# Mutating a minibinder against an FeS cluster biogenesis protein

How can a small helical protein cover exposed hydrophobic side chains while satisfying the charges and backbone groups scattered among them? That was the problem posed by this site on an FeS cluster biogenesis domain-containing protein from Nitrospirota.

Target sequence: MNTPDTTTPAPVVTLSESAVKEVKRLINVQGMTEGGLRLGVKGGGCSGLSYTINFDDKIGQYDAVYDIEGIKVIVDAKSAIYLQGTQLDFQKDLMGGQFKFVNPNANKTCGCGESFSA

Starting binder sequence: GSPALMDRKMRRFERLLRKLYPEPEDRALRRDLLRRARRRPEAVLIAFRNVAALVRRNEFGFPGYPSREEVLGDFEEIIRILEEMIRAQQ

Structure prediction before any mutation:
């Protein structure tokens, strides 16, 4: 029986219910039972930064690791600054769906070119 | 704050960012943080404070740092610089 612990530190990043379901589906379909979901940020793209989402079976000394709903979530230290307070979501669309990072506490569309930066 | 003092604070911040983000592929990340800190240092400060707390509790560090204590020392210096920038803008 899981007893909620309100004093547990929040992870750098959270997953929406739909993201959890889709990650678990991918793990089952692909047979990726030994790895974790690696979330990160790198340079690139129109806005200058891009989010990265990968399954990775390697955890290094520079990684934070969280258990979110049975999913091992891996965030490297450099990405943590950018991912702090964001949520990974999975949004169905006409082409099947895609993962997206959203900032629920900002909850705004930026009028500048930096709206998709962390 | 005077423009010269703000420039000095930004140079100190940039030097610390080069330690945290030393690789060529990190350049875009450094530039983005510098831009944000110049315009809106409050959000950058919150991010560094929150991650510093995670570093204190967790066993992760940054490439190029021999210890968690050194990472935290540089985080605390960054936090102090950002606090100075915010006060100078008031």
């Amino acid at each position: 029986m899981n007893t909620p612990d309100t004093t547990t530190p929040a992870p750098v990043v959270t997953l929406s219910e739909s993201a959890v379901k889709e990650v678990k589906r991918l793990i089952n379909v692909q047979g990726m039972t030994e790895g974790g979901l690696r979330l990160g940020v790198k340079g690139g793209g129109c806005s200058g930064l891009s989010y990265t989402i990968n399954f990775d079976d390697k955890i290094g000394q520079y990684d934070a690791v969280y258990d979110i709903e049975g999913i091992k979530v891996i965030v490297d230290a450099k990405s943590a600054i950018y991912l702090q307070g964001t949520q990974l979501d999975f949004q169905k669309d006409l082409m099947g769906g895609q993962f997206k990072f959203v900032n629920p506490n900002a909850n705004k569309t930026c009028g500048c070119g930096e709206s998709f930066s962390a | 704050g005077s423009p010269a003092l703000m420039d000095r604070k930004m140079r100190r911040f940039e030097r610390l960012l080069r330690k945290l983000y030393p690789e060529p592929e990190d350049r875009a990340l450094r530039r983005d943080l510098l831009r944000r800190a110049r315009r809106r240092p409050e959000a950058v400060l919150i991010a560094f404070r929150n991650v510093a707390a995670l570093v204190r509790r967790n066993e992760f560090g940054f490439p190029g740092y021999p210890s968690r204590e050194e990472v935290l020392g540089d985080f605390e210096e960054i936090i102090r610089i950002l606090e100075e920038m915010i006060r100078a803008q008031q």

All structures and binding outcomes here were computed, with no measurements behind them. Each mutant was made from, and compared with, the best design so far, called the reference.

## 1. Y21→W

Binder loop residue Y21, mutated to tryptophan, had touched target K78 and Y82 and hydrogen-bonded to the K78 backbone. The mutant underperformed in silico. W21 lay against target K78 and I81 without that bond, suggesting that the indole could not replace the tyrosine hydroxyl.

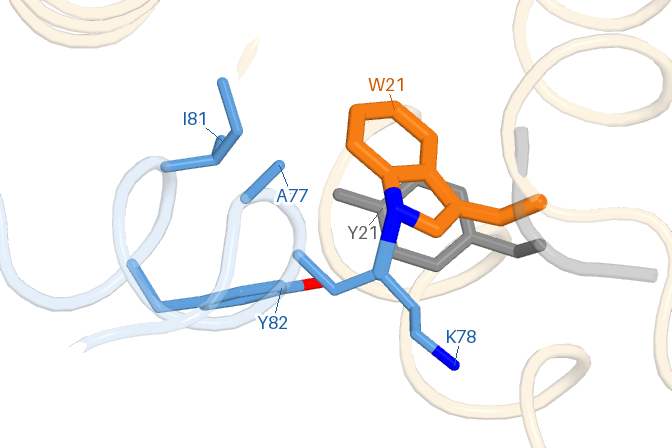
Y21→W, with the old side chain gray, the new one orange, and target K78, I81 and Y82 blue. Each close-up shows one of several predicted models, with close polar atoms joined by dashes; the text counts only contacts that most of the models share.

## 2. L54→F

Phenylalanine replaced L54 in binder helix 3, which had only grazed target A10, V12, Y66 and Q84. Predicted binding was essentially unchanged, so leucine stayed. The ring reached target P9, A64 and Y66, but added packing alone apparently offered little.

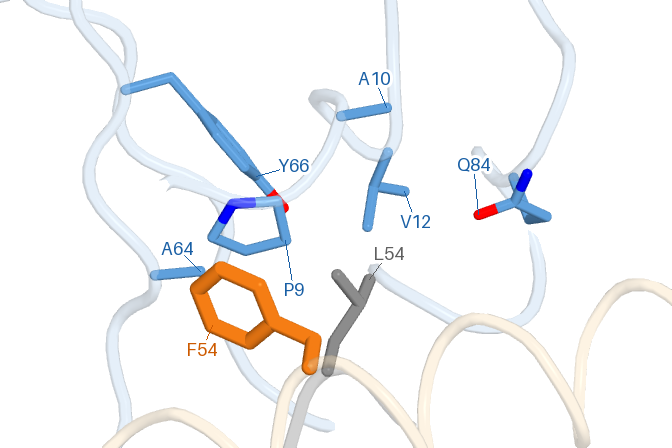
L54→F near target P9, A64 and Y66.

## 3. L29→F

In binder helix 2, L29 rested against target L49 and Y82, its backbone hydrogen-bonded to Y82. Mutation to phenylalanine was predicted to destabilize the complex. No reliable binding arrangement emerged, so crowding by the larger ring remained only a guess.

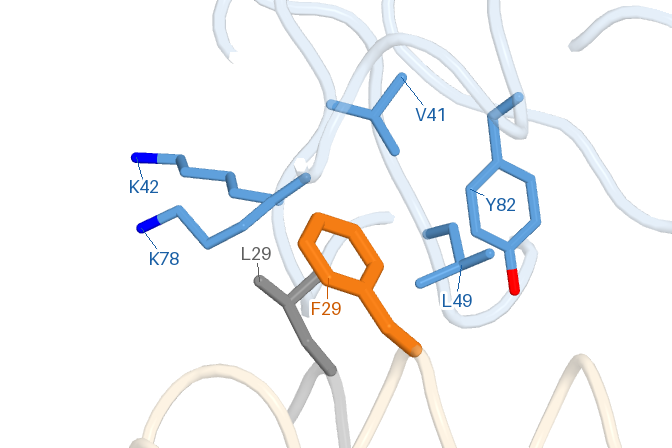
L29→F near target V41, L49 and Y82.

## 4. L54→Y

Binder L54, still in loose contact with target A10, V12, Y66 and Q84, became tyrosine. This mutant outperformed the starting design in silico and became the reference. Y54 met target A64 and Y66 and hydrogen-bonded to the V65 backbone. Since phenylalanine had made no difference, the hydroxyl probably supplied the gain.

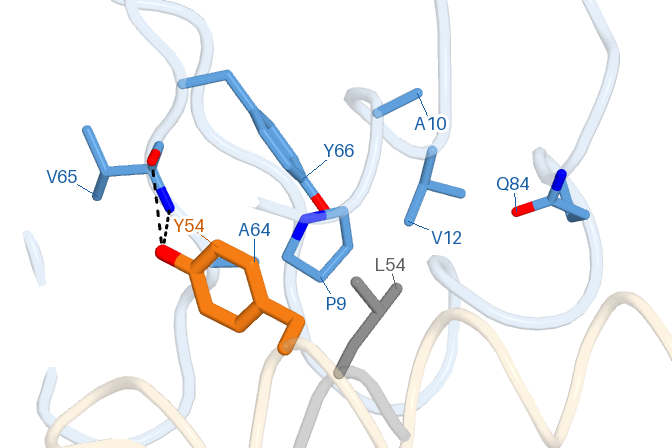
L54→Y near target A64, V65 and Y66.

## 5. R57→Y

In the new reference, R57 of binder helix 3 formed a salt bridge with target D5 and a hydrogen bond to the T7 backbone. With tyrosine there, the design was expected to be a weaker binder. Y57 found no lasting partner, probably lacking the charge and flexible reach suited to the target's N-terminal segment.

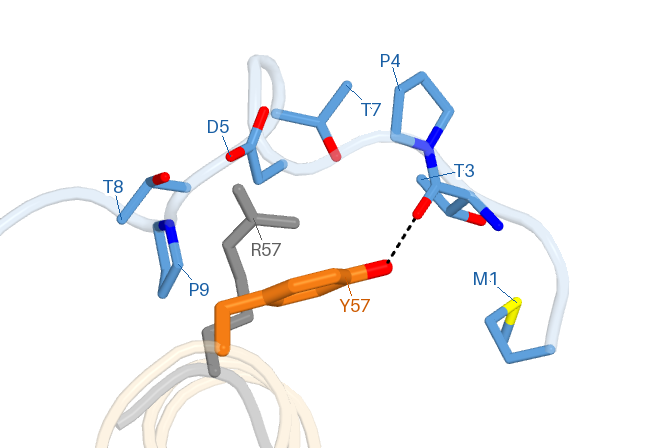
R57→Y near target D5, T7, T8 and P9.

## 6. D32→E

Glutamate replaced D32 in binder helix 2, which had touched target L49 and Y82. The mutation was predicted to stabilize the complex and was carried forward. E32 touched only L49, and binder R57 gained target T8, while binder D26 and R36 lost their packing with target K78 and A118, respectively. These contacts did not explain the improvement.

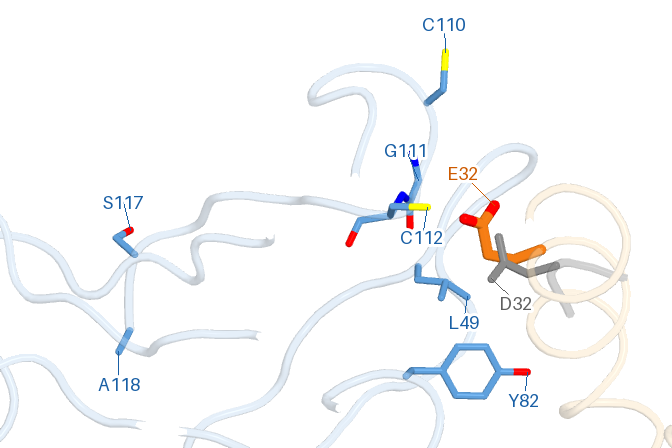
D32→E near target L49, Y82 and A118.

## 7. R57→Y

Binder R57, now lying against target T8 and P9, was mutated to tyrosine in the E32 background. The mutant underperformed the reference in silico. Y57 again held no steady contact, and the binder's contacts with target Y82 were rearranged. Arginine thus seemed useful even without a modelled salt bridge.

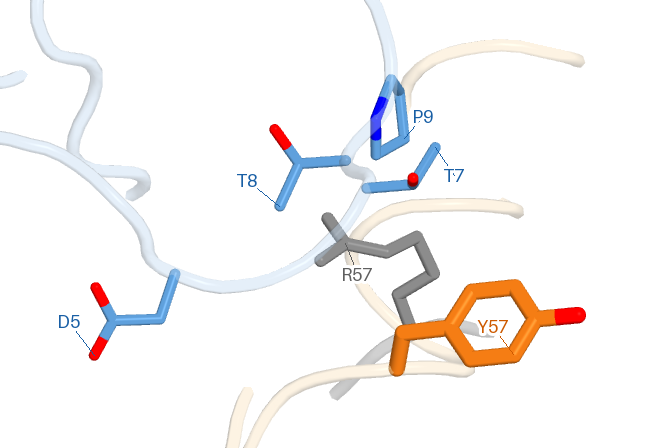
R57→Y beside target D5, T7, T8 and P9.

## 8. L33→F

L33 in binder helix 2, which sat against target I81 and Y82, became phenylalanine. A weaker binder was expected. F33 kept both partners, but binder Y21 and L29 lost interactions with target Y82 as E32 and R36 gained them, and binder N50 lost its hydrogen bond to target Q84. The extra bulk may have disturbed the neighbouring fit.

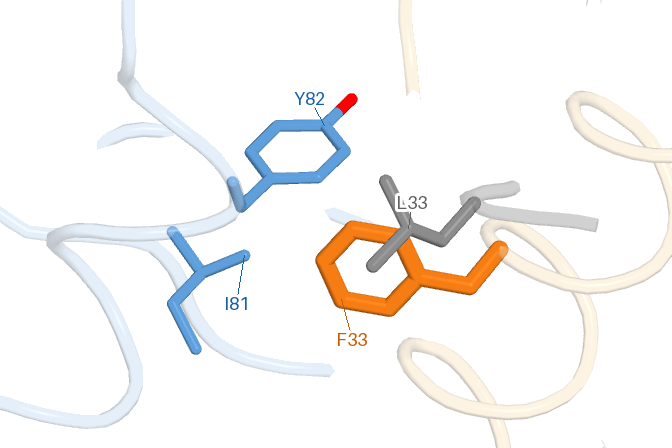
L33→F near target I81 and Y82.

## 9. F62→W

Tryptophan replaced binder loop residue F62, a neighbour of target A77 and K78. The mutant performed about as well as the reference in silico and was not kept. W62 touched the same residues, so the larger ring apparently added nothing useful.

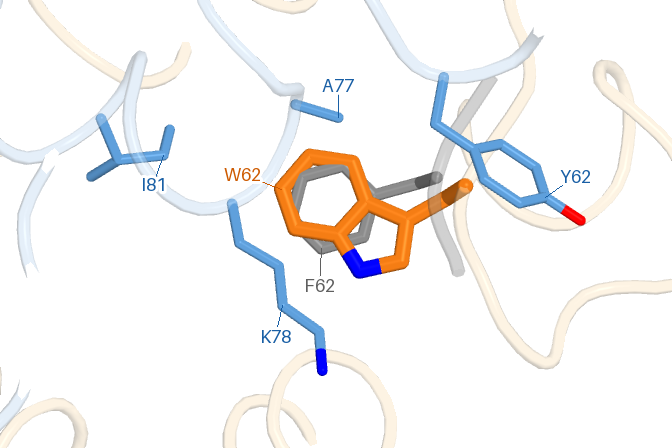
F62→W near target Y62, A77, K78 and I81.

## 10. V51→M

V51 in binder helix 3 contacted target A80 and I81. Its methionine mutant was expected to be a stronger binder and became the reference. M51 kept those partners, but the binder shifted, bringing its D26, A28 and L29 against target K78, L49 and V41, respectively, while giving up some contacts with target Y82 and T8. The benefit may have come from this reseating.

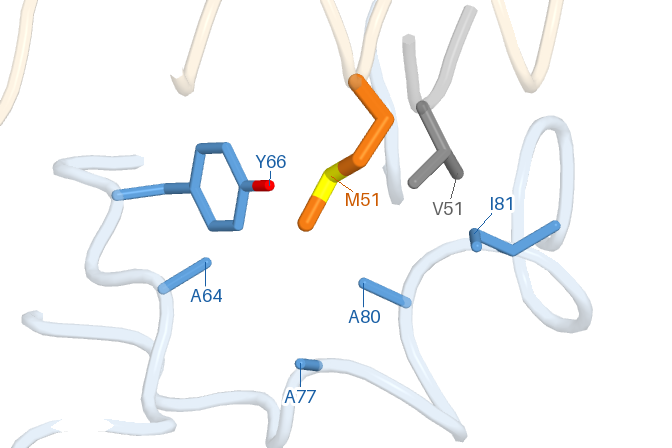
V51→M near target A77, A80 and I81.

## 11. R36→S

By now, R36 in binder helix 2 lay against target Y82 and N105 and hydrogen-bonded to both the backbone and side chain of Y82. Shortening it to serine was predicted to destabilize the complex. S36 merely brushed target A118, and was presumably too short to reach arginine's partners.

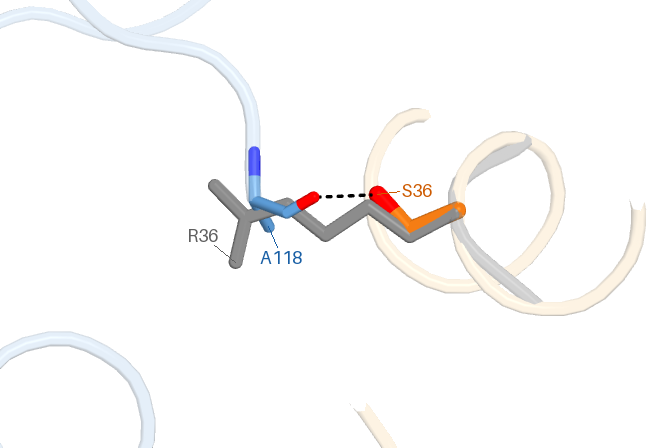
R36→S near target A118, with the old binder superimposed on the new pose.

## 12. F60→M

Binder loop residue F60, which covered target D63, A64 and A77, became methionine. The mutant outperformed the reference in silico and replaced it. M60 touched target Y62, D63 and A64, while binder M51 took over the A77 contact. A flexible chain may have let both residues settle more comfortably.

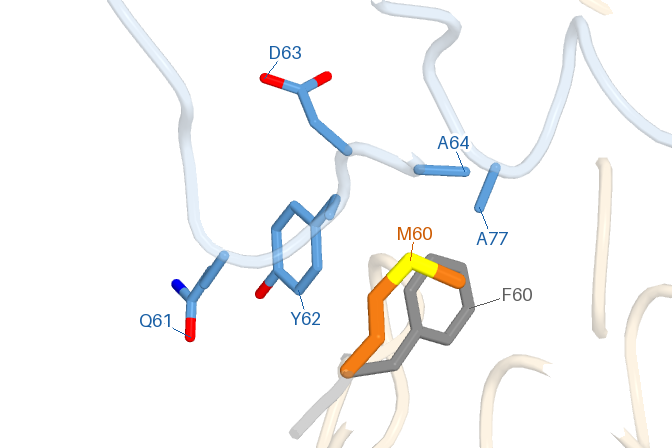
F60→M near target Y62, D63, A64 and A77.

## 13. F48→L

Leucine replaced F48 in binder helix 3, which had leaned on target I81. The result was expected to be a weaker binder. L48 still reached I81, but binder A28, M51 and F62 lost contact with target L49, A77 and I81, respectively. Although other contacts formed, the larger ring may have supported the surrounding interface better.

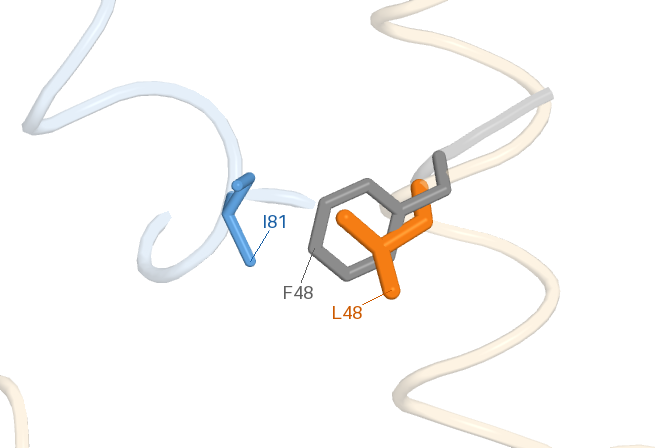
F48→L near target I81.

## 14. F62→I

Binder F62, now spanning target A77, K78 and I81, was changed to isoleucine. In silico, this mutant underperformed. I62 retained only A77, and binder D26 stopped packing against target K78. Given that tryptophan had been tolerated, the position seemed to need a broad aromatic face.

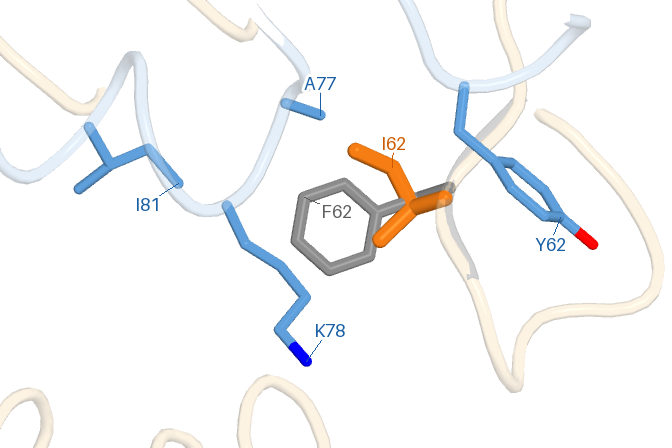
F62→I near target A77, K78 and I81.

## 15. Y54→M

Methionine replaced binder Y54, which had contacted target T8, P9, A64 and Y66 and hydrogen-bonded to the V65 backbone. The mutation was predicted to destabilize the complex severely. M54 touched only target V12. Losing ring and hydroxyl together probably removed an anchor, consistent with tyrosine's earlier advantage over leucine and phenylalanine.

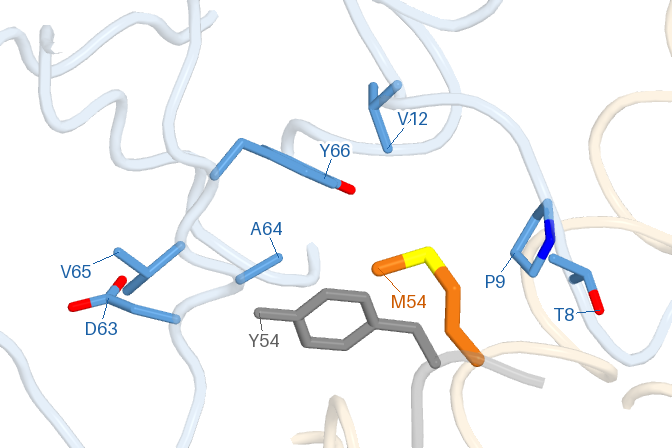
Y54→M near target P9, V12, A64, V65 and Y66.

## 16. P63→I

Binder loop residue P63, which rested on target Y62 and K78, became isoleucine. This design was expected to be a far weaker binder. I63 kept only Y62, and binder L33 lost target Y82. Proline restricts backbone rotation, so it may have held the loop in a shape suited to the target.

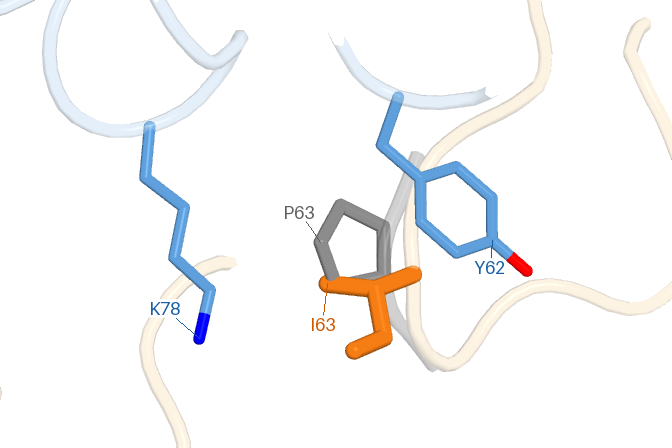
P63→I near target Y62 and K78.

## 17. A43→R

A43 in binder helix 3, in contact with target N105, became arginine. Predicted stability hardly changed, and alanine was retained. R43 touched target A118 instead, apparently an even trade.

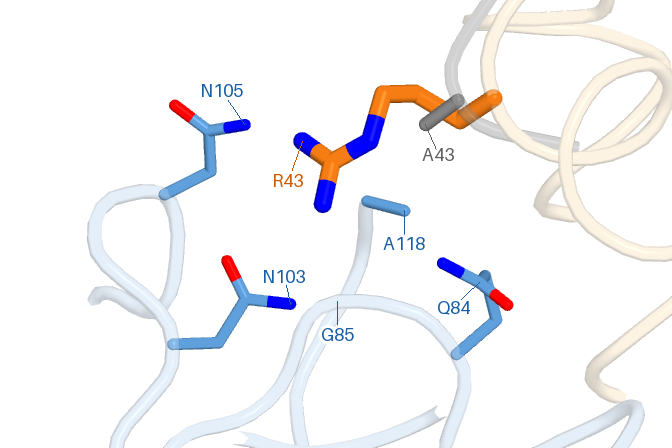
A43→R near target Q84, N105 and A118.

## What the predictions favored

The best design was mutant 12, combining D32→E, V51→M, L54→Y and F60→M. It far outperformed the starting binder in silico, and its interface was modelled with confidence.

Final binder sequence: GSPALMDRKMRRFERLLRKLYPEPEDRALRRELLRRARRRPEAVLIAFRNMAAYVRRNEMGFPGYPSREEVLGDFEEIIRILEEMIRAQQ

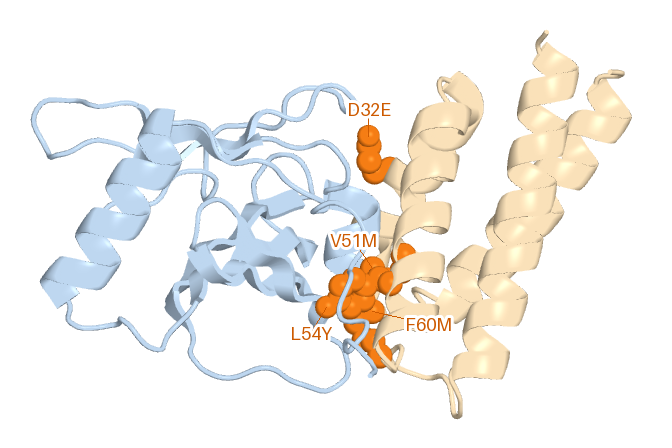
The final complex, with the target pale blue, the binder pale orange and the mutated side chains as orange spheres.

The predictions favored a closely fitted hydrophobic cover over target A77, I81, Y82 and L49. On the binder, that meant leucine at 29 and 33, aromatic rings at 48 and 62, and methionine at 51, with a flexible methionine at 60 and a rigid proline at 63 in the adjoining loop.

Around this patch, they favored polar side chains with reach. The clearest case was binder Y54, whose ring met target Y66 while its hydroxyl bonded to the V65 backbone. Binder R36 beside target Y82, binder R57 near the target's N-terminus, and glutamate over aspartate at binder position 32 were also preferred.

They disfavored phenylalanine at binder positions 29 and 33, aliphatic replacements for the rings at 48, 54 and 62, serine at 36, tyrosine at 57 and isoleucine at 63.